The target is an RteC domain-containing protein.

Target sequence: MELLNLKIQYPSQFQNRINSLPPSPLYLTDNTNLVEIMELISGLFLSQRVVTHAGTKSPLTEIGRAFEHLFNIKLGDVHKKHESVIKRKPSKVTEFLDILRKAIAEESKKKGYL

Starting antibody Fv, with heavy and light chains each numbered sequentially: VH: QVQLVQSGAEVKKPGSSVKVSCKASGGKFKDDIYSWVRQAPGQGLEWMGSIDPFDGEINYAQKFQGRVTITADESTSTAYMELSSLRSEDTAVYYCARGMSNIMRHWGQGTLVTVSS VL: DIQMTQSPSSVSASVGDRVTITCRASQGIGGYLNWYQQKPGKAPKLLIYAARKLQSGVPSRFSGSGSGTDFTLTISSLQPEDFATYYCQQWDDGVTFGQGTKVEIK

Computed backbone of the complex, before any changes:
């Protein structure tokens, strides 16, 4: 019912469904887990910096679909996964984002910019 | 090293239930989706359902809705499949498998369940 | 349910032959398709995932192609150990397997 309602409300978006696009050449390593990807998606959603072509704030589901296409994955219920990310302990809630931040900072140090 | 070890073969009477276990080792238990796939003698593969231990999402094949119960126990790193109201047509090898999304990278050895009077 | 139809049901081929197996979905499934190999008495083994990505440890003579509704598994030069049954599996909406294709040595 909700997916059908989205198709009626946003017909041009559904006419260009991601499933009609060529598969992305990018894949995740076997050691990557979906919670790490969901941290990225949740962060982008909460930042409010991702918008639709109309300039309105993107729904979580649209960001989720874009990442599913990019990495050839399925996330399942993105709202449920978003909630599961947010419910994690403080030491875990941004664990992957912190890994990414540290990786960039270390490369900057190695290259002498910091 | 990733490994899935299933419980042993079972012989069951029609109308009873069977519960098959699938103990995972290697990797993080909550990182993968656990799927149950069966194969009747001389037949193809048939998906029964999957569970994602990260958020508890469960998806059942429509054919098995109402007869199958899939669970996961993180404390023991074990997935379970219980099939009720068994019939002779349920005689099959039952596999568990794990992977990211429904990409079934690693499979258990299979559990033969025989349903006969 | 999304139906997956494999073709052919069986093929008899010689070592060194190129073998092509096709899989057709009843609706568009993007690239959400896997290929598995199963030998008698053994569990299935993942060969190809997401239509085209070769699984670690799988020989490069195996390749996958396609998107949408039509997919192909190719064995470029059949080896004796490739005698098996091959299954496609969609994962766009739930999971559905094709009926299988048996590859027999001539």
């Amino acid at each position: 019912m909700e997916l059908l309602n989205l198709k009626i409300q946003y017909p041009s978006q559904f006419q260009n469904r991601i499933n009609s696009l060529p598969p992305s050449p990018l894949y995740l390593t076997d050691n990557t887990n979906l919670v790490e990807i969901m941290e990225l998606i949740s962060g982008l959603f909460l930042s409010q910096r991702v918008v639709t072509h109309a300039g309105t704030k993107s729904p979580l589901t649209e960001i989720g679909r874009a990442f599913e296409h990019l990495f050839n994955i399925k996330l399942g219920d993105v709202h449920k996964k978003h909630e599961s990310v947010i419910k994690r302990k403080p030491s875990k809630v941004t664990e992957f984002l912190d890994i990414l931040r540290k990786a960039i900072a270390e490369e900057s140090k190695k290259k002498g910019y910091l | 090293q990733v490994q899935l070890v299933q419980s042993g073969a079972e012989v069951k009477k029609p109308g009873s239930s069977v519960k098959v276990s699938c103990k995972a080792s290697g990797g993080k238990f909550k990182d993968d989706i656990y799927s149950w796939v069966r194969q009747a003698p001389g037949q193809g593969l048939e998906w029964m359902g999957s569970i994602d231990p990260f958020d508890g999402e469960i998806n059942y094949a429509q054919k098995f809705q109402g007869r199958v119960t899939i669970t996961a126990d993180e404390s023991t790193s074990t997935a379970y499949m219980e099939l009720s109201s068994l019939r002779s047509e349920d005689t099959a090898v039952y596999y568990c498998a794990r992977g990211m999304s429904n990409i079934m990278r690693h499979w258990g050895q299979g559990t033969l369940v025989t349903v006969s009077s | 349910d999304i139906q997956m139809t494999q073709s052919p049901s069986s093929v008899s081929a010689s070592v060194g032959d190129r073998v092509t197996i096709t899989c057709r979905a009843s609706q568009g499934i993007g690239g959400y398709l896997n290929w598995y190999q199963q030998k008698p008495g053994k569990a299935p083994k993942l060969l190809i995932y997401a239509a085209r990505k070769l699984q670690s440890g799988v020989p490069s003579r195996f390749s996958g192609s396609g998107s949408g509704t039509d997919f192909t598994l190719t064995i470029s030069s059949l080896q004796p150990e490739d005698f098996a049954t091959y299954y496609c599996q969609q994962w766009d909406d739930g999971v559905t397997f094709g009926q299988g294709t048996k590859v027999e040595i001539k």

All structures and changes in binding described here are computed predictions, unconfirmed by measurement.

The first variant combines heavy Phe54Tyr and light Gly31Tyr. The phenylalanine rests against target Val35, Lys81 and Ser84, while the glycine grazes target Pro23. With both swaps in place, the binder is predicted to underperform the incumbent, the best design so far. Heavy Tyr54 loses target Lys81, and light Tyr31 settles against target Pro23. Light Tyr32 and Arg52 give up hydrogen bonds to the target backbone, so added bulk may be disturbing the fit.

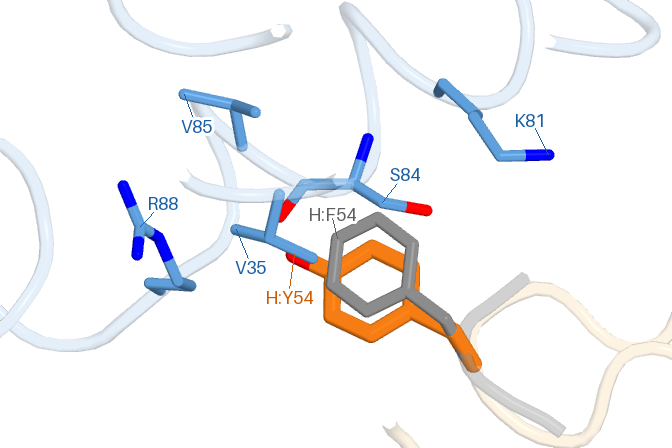
Heavy Phe54Tyr is shown with the old side chain gray, the new one orange, and target residues, including Val35, Lys81 and Ser84, blue. Only one of the repeated predictions is pictured each time, with dashes for its possible hydrogen bonds; the discussion ignores those that don't recur across predictions.

Next come heavy Glu57Pro and Arg105Met. The glutamate touches target Gly76, hydrogen-bonds to the Asp77 backbone and pairs with Lys81; the arginine forms a salt bridge with target Asp30. The prediction is a large loss. No reliable bound arrangement emerges, plausibly because two charge pairs disappear together.

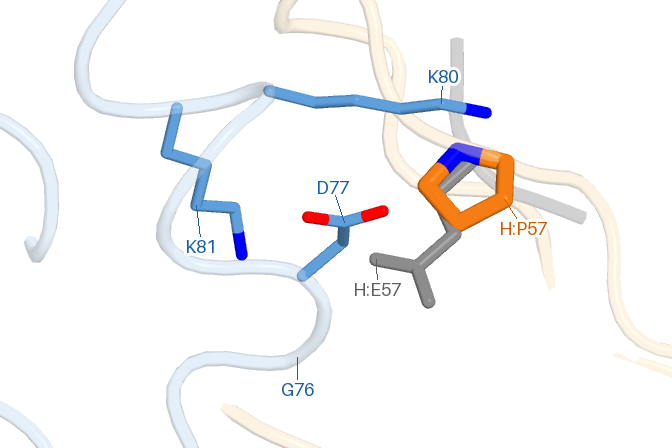
Heavy Glu57Pro is shown beside target Gly76, Asp77 and Lys81.

Light Ile29Tyr and Arg52Glu replace an isoleucine with no lasting target contact and an arginine that hydrogen-bonds to the backbone of target Pro23 and Ser24. Binding is expected to fall sharply relative to the incumbent. The binder cannot be placed with confidence. Glutamate cannot donate those bonds, and tyrosine might distort its loop, but their effects are inseparable here.

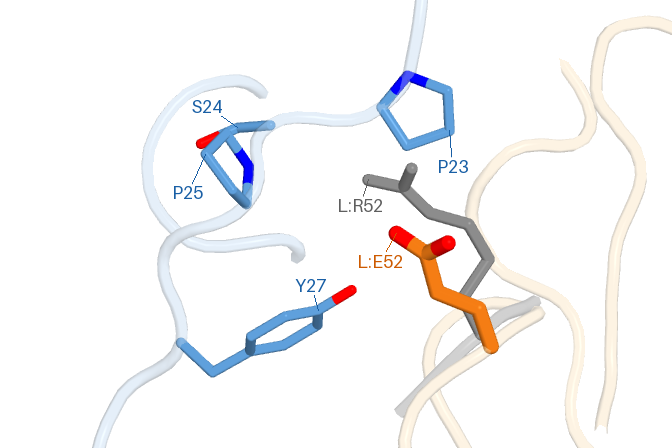
Light Arg52Glu is overlaid on the incumbent's pose near target Pro23, Ser24 and Tyr27.

Heavy Asp55Gln comes with light Tyr32Asp. The aspartate lies against target Lys80 and pairs with Lys81; the tyrosine touches target Lys74 and hydrogen-bonds to the backbone of Glu68 and Ile73. Modelled binding trails the incumbent badly. The bound geometry is uncertain, though a short acid probably cannot replace the tyrosine's ring and hydroxyl.

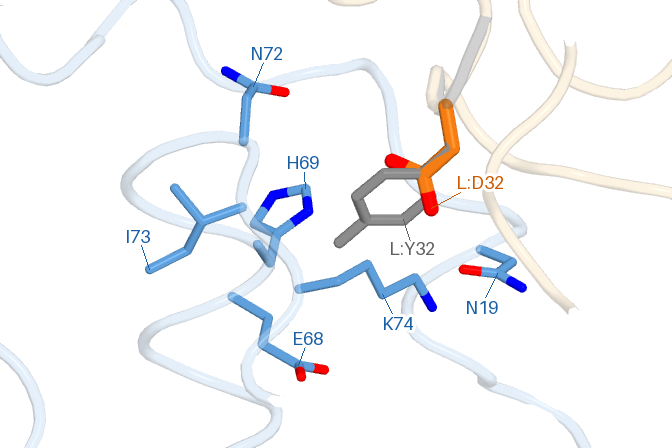
Light Tyr32Asp is overlaid on the incumbent's pose near target Glu68, Ile73 and Lys74.

Heavy Arg105Leu changes only the arginine paired with target Asp30. Carrying it, the modelled complex appears less stable than the incumbent. Leucine still touches that aspartate, and light Gln55 gains a hydrogen bond to it, while light Ala50 and Arg52 lose contacts. Nonpolar packing seems a poor substitute for the salt bridge.

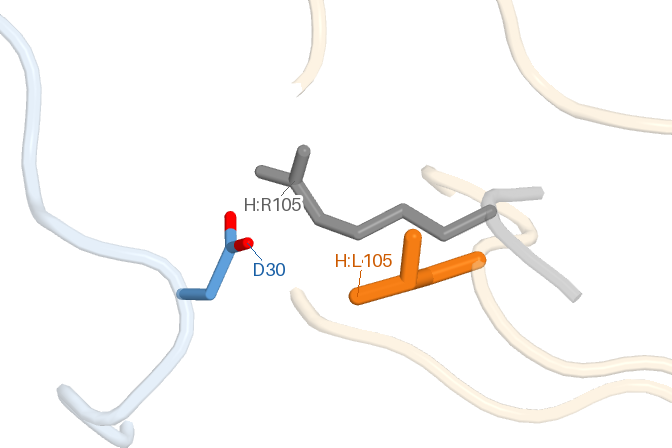
Heavy Arg105Leu is shown beside target Asp30.

Heavy Asp55Arg reverses the charge beside target Lys80 and Lys81. With this swap, the binder is predicted to fall far short of the incumbent. No dependable complex is found, and repulsion between the arginine and the lysines is the likely cause.

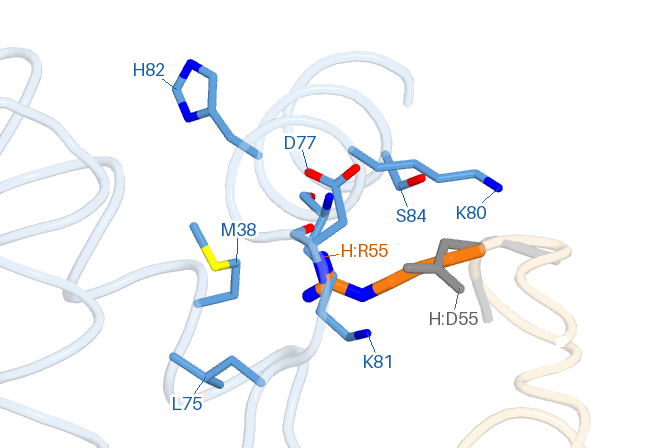
Heavy Asp55Arg is overlaid on the incumbent's pose near target Lys80 and Lys81.

Heavy Asp55Ile replaces the same aspartate, while light Gly30Ser replaces a glycine that brushes target Asn19. The computed verdict is essentially no change. Isoleucine lies against target Lys80 and Lys81, and the serine makes no lasting contact. Heavy Glu57 loses its polar contacts, while light Tyr49 and Ser56 gain hydrogen bonds to target Asp30. These gains, or packing along the lysines' hydrocarbon stems, may offset the lost salt bridges. Neither swap is kept.

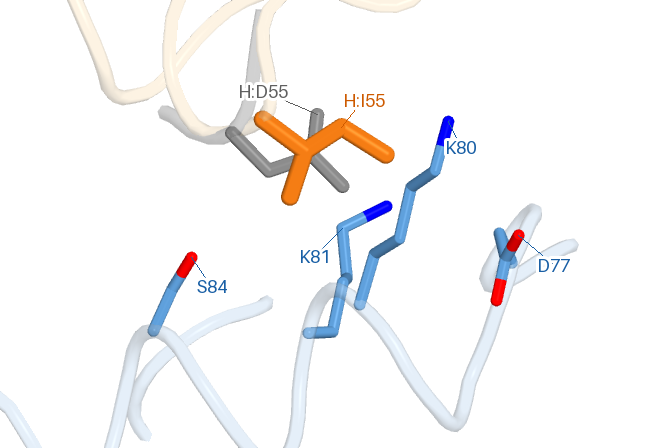
Heavy Asp55Ile is shown beside target Lys80 and Lys81.

Heavy Asp55Asn and light Tyr32Asp again alter the partners of target Lys81 and of target Glu68, Ile73 and Lys74. Binding is expected to drop steeply from the incumbent's level. The new contacts cannot be assigned. Since heavy position 55 has tolerated an uncharged residue, suspicion falls mainly on the tyrosine swap.

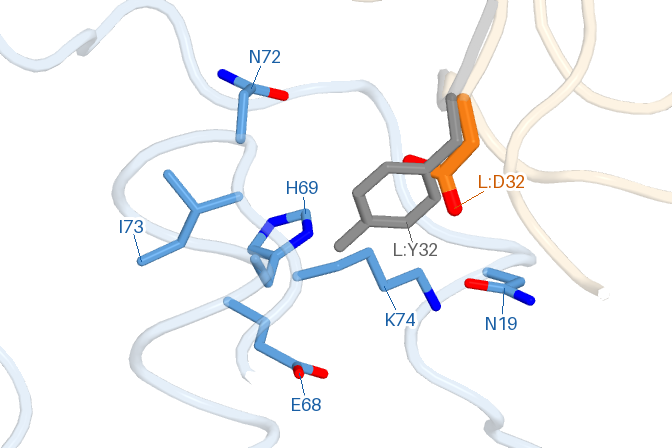
Light Tyr32Asp is superimposed on the incumbent's pose beside target Glu68, Asn72 and Lys74.

Heavy Met100Pro replaces a methionine resting on target Leu28 and Leu34. Predicted binding resembles the incumbent's, and the swap is set aside. Proline keeps only the contact with target Leu34, suggesting that methionine's longer reach adds little.

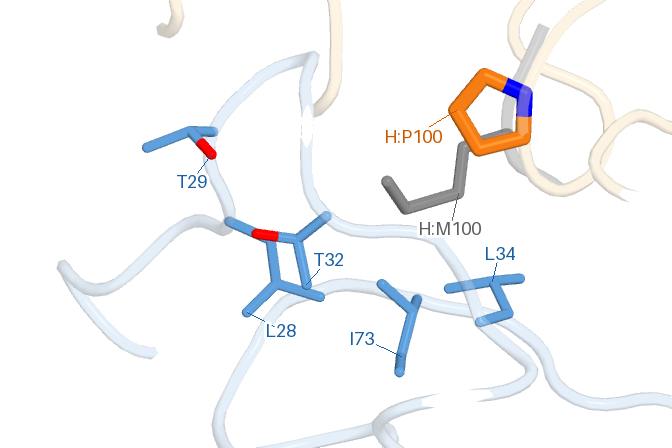
Heavy Met100Pro is shown beside target Leu28 and Leu34.

Light Gly31Ser and Ser56Asp alter residues that skim target Pro23 and Asp30, respectively. The modelled complex appears about as stable as the incumbent, which stays. The new serine only brushes target Pro23 and Asn72. The new aspartate sits near the like charge of target Asp30, perhaps too peripherally to matter much.

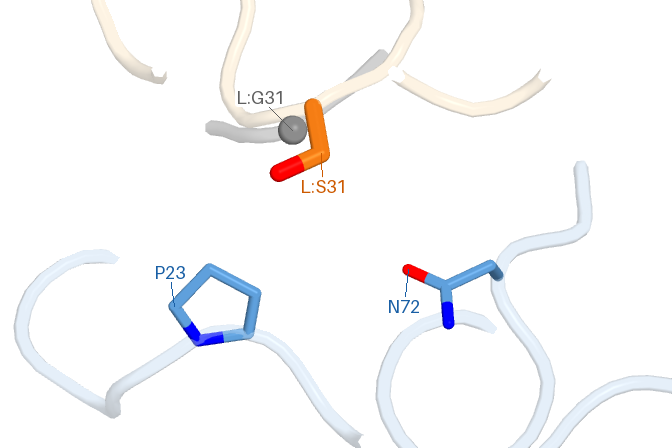
Light Gly31Ser is shown beside target Pro23 and Asn72.

Heavy Arg105Val returns to the salt bridge with target Asp30. With valine in place, the binder is predicted to bind less well than the incumbent. The short, neutral side chain hardly reaches the aspartate, and other contacts hold, which points to the value of arginine's length and charge.

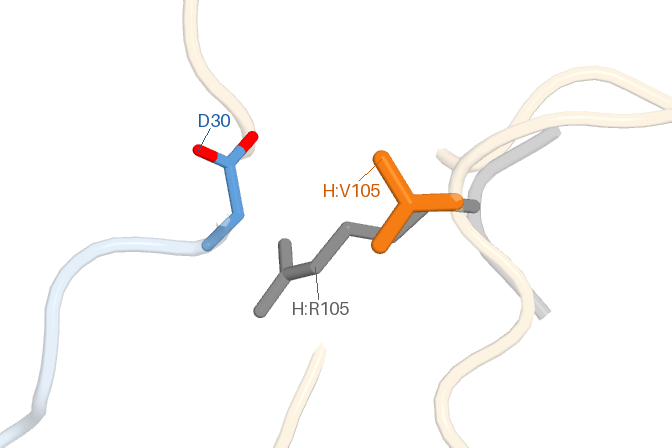
Heavy Arg105Val is shown beside target Asp30.

Light Trp91Phe changes a ring lying against target Ile73 and Lys74. The prediction is a gain, and this variant becomes the incumbent. Phenylalanine retains only target Lys74, and light Arg52 loses its hydrogen bonds to the target backbone. The smaller ring may fit more easily, but the contacts do not explain the improvement.

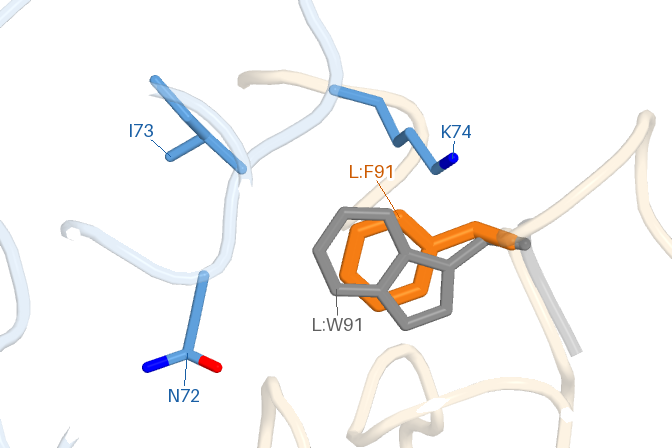
Light Trp91Phe is shown beside target Ile73 and Lys74.

On this background come heavy Glu57His and light Tyr32Glu. The glutamate being replaced engages target Gly76, Asp77 and Lys81; the tyrosine bonds to the backbone of target Glu68 and lies along Asn72, Ile73 and Lys74. Binding is expected to decrease greatly. No trustworthy placement results. An acid near target Glu68 may again be unfavorable, although the histidine could share the blame.

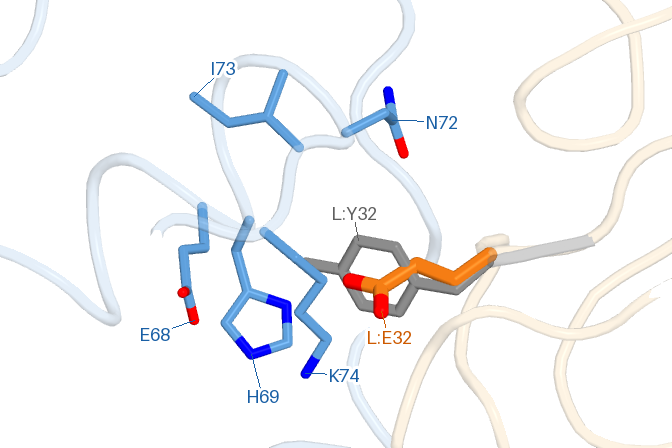
Light Tyr32Glu is overlaid on the incumbent's pose near target Glu68, Ile73 and Lys74.

Heavy Met100Ile and light Lys53Arg change residues touching target Leu34 and Tyr27, respectively. Computed binding is close to the incumbent's, and neither swap is retained. Both contacts persist, probably because each replacement preserves the original chemistry, nonpolar in one case and long and positive in the other.

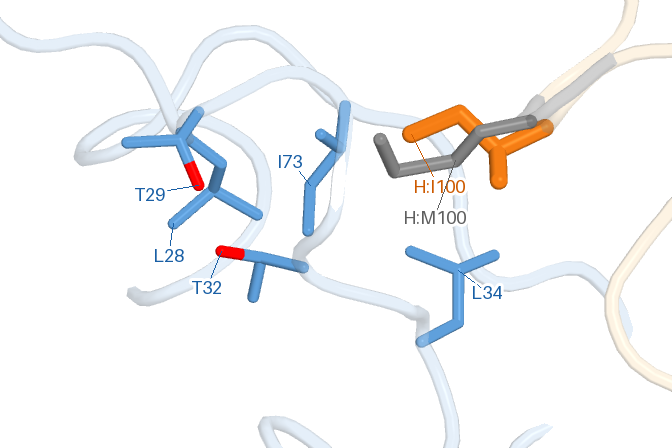
Heavy Met100Ile is shown beside target Leu28 and Leu34.

Heavy Arg105Tyr and light Gly31Asn replace the partner of target Asp30 and the glycine grazing target Pro23. Carrying both, the complex is predicted to be less stable than the incumbent. Tyrosine touches target Asp30 without a salt bridge, while asparagine meets target Pro23 and hydrogen-bonds to Asn72. Heavy Lys28 and light Tyr49 also gain contacts, but the missing arginine likely outweighs them.

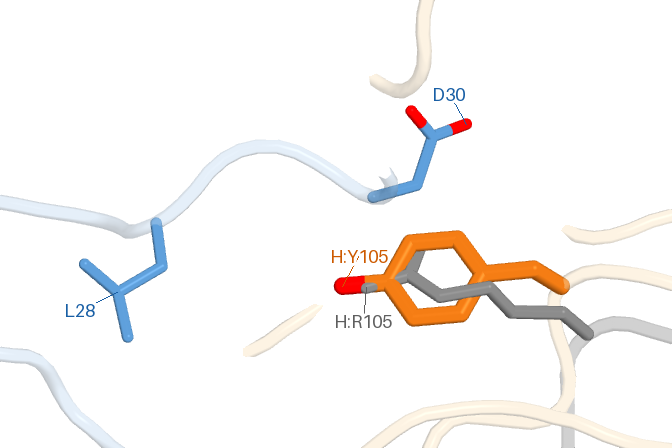
Heavy Arg105Tyr is shown beside target Leu28 and Asp30.

Heavy Asp31Tyr and Ile103Gln replace an aspartate hydrogen-bonded to target Asn33 and an isoleucine with no persistent target contact. With these swaps, the binder is predicted to outbind the incumbent, and both carry forward. Tyrosine spans target Asn33 and Val35, while glutamine stays off the target. Light Tyr49 gains contacts with target Tyr27 and Asn72, and heavy Glu57 loses its salt bridge. Covering the nonpolar valine may help, though an indirect effect of the glutamine remains possible.

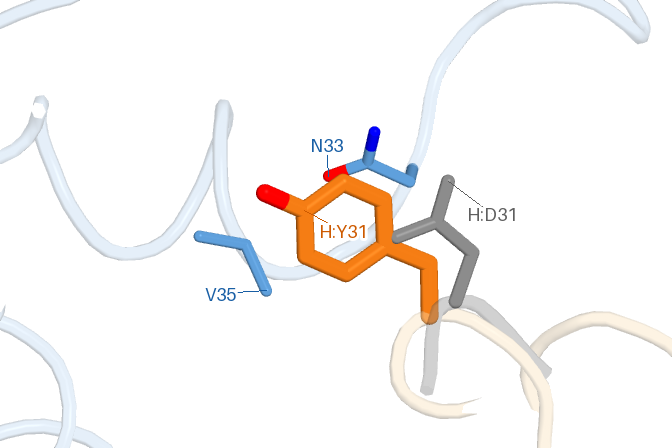
Heavy Asp31Tyr is shown beside target Asn33 and Val35.

Heavy Asp52Tyr and Met100Pro replace an aspartate paired with target Lys81 and the methionine on target Leu34. The computed result is a gain, making this variant the incumbent. Tyrosine lies against target Leu34 and Lys81. Proline meets target Asn31 and Asn33, and its backbone hydrogen-bonds to that of Leu34. Heavy Glu57 regains its salt bridge to target Lys81, though heavy Tyr31 and Phe54 each shed some packing. Proline alone made little difference on the starting design, so the benefit may come from the tyrosine or from the swaps acting together on this background.

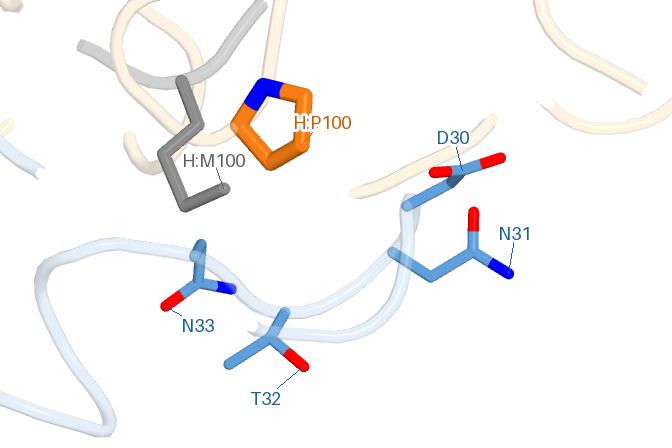
Heavy Met100Pro is shown near target Asn31 and Asn33, with the previous binder overlaid on the new pose.

The best design overall carries light Trp91Phe and heavy Asp31Tyr, Asp52Tyr, Met100Pro and Ile103Gln. It is predicted to bind far better than the start, with a confidently modelled interface.

Final sequence: VH: QVQLVQSGAEVKKPGSSVKVSCKASGGKFKYDIYSWVRQAPGQGLEWMGSIYPFDGEINYAQKFQGRVTITADESTSTAYMELSSLRSEDTAVYYCARGPSNQMRHWGQGTLVTVSS VL: DIQMTQSPSSVSASVGDRVTITCRASQGIGGYLNWYQQKPGKAPKLLIYAARKLQSGVPSRFSGSGSGTDFTLTISSLQPEDFATYYCQQFDDGVTFGQGTKVEIK

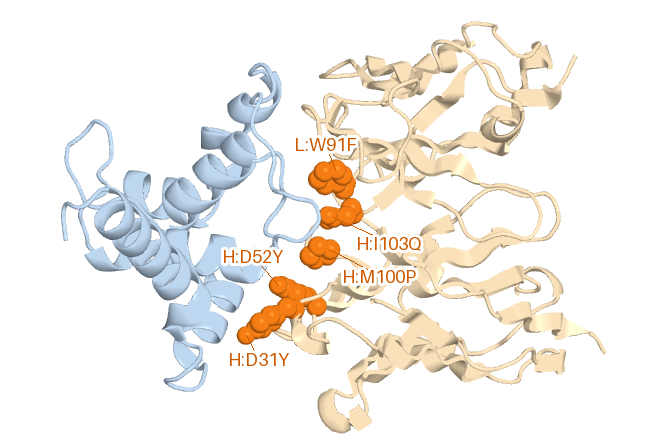
The whole final complex shows the target in pale blue, the binder in pale orange, and side chains that differ from the start as orange spheres.

For this target, the predictions favor aromatic packing supported by selected charge pairs. The clearest preference is for arginine at heavy 105, opposite target Asp30. Around target Leu34, Val35 and Lys81, the favored combination is tyrosine at heavy 31 and 52, phenylalanine at heavy 54 and proline at heavy 100, although these contributions are not separated. Heavy Asp55 and Glu57 complement the charge of target Lys81, but their salt bridges appear replaceable. Target Lys74 is held by light Tyr32, Phe91 and Asp92, with phenylalanine preferred to tryptophan, while light Tyr49, Ala50, Arg52 and Lys53 gather around target Tyr27.

The predictions argue against uncharged residues at heavy 105 and a positive charge at heavy 55. Acids at light 32 or 52, and proline or histidine at heavy 57, also look risky, though that evidence comes only from paired swaps.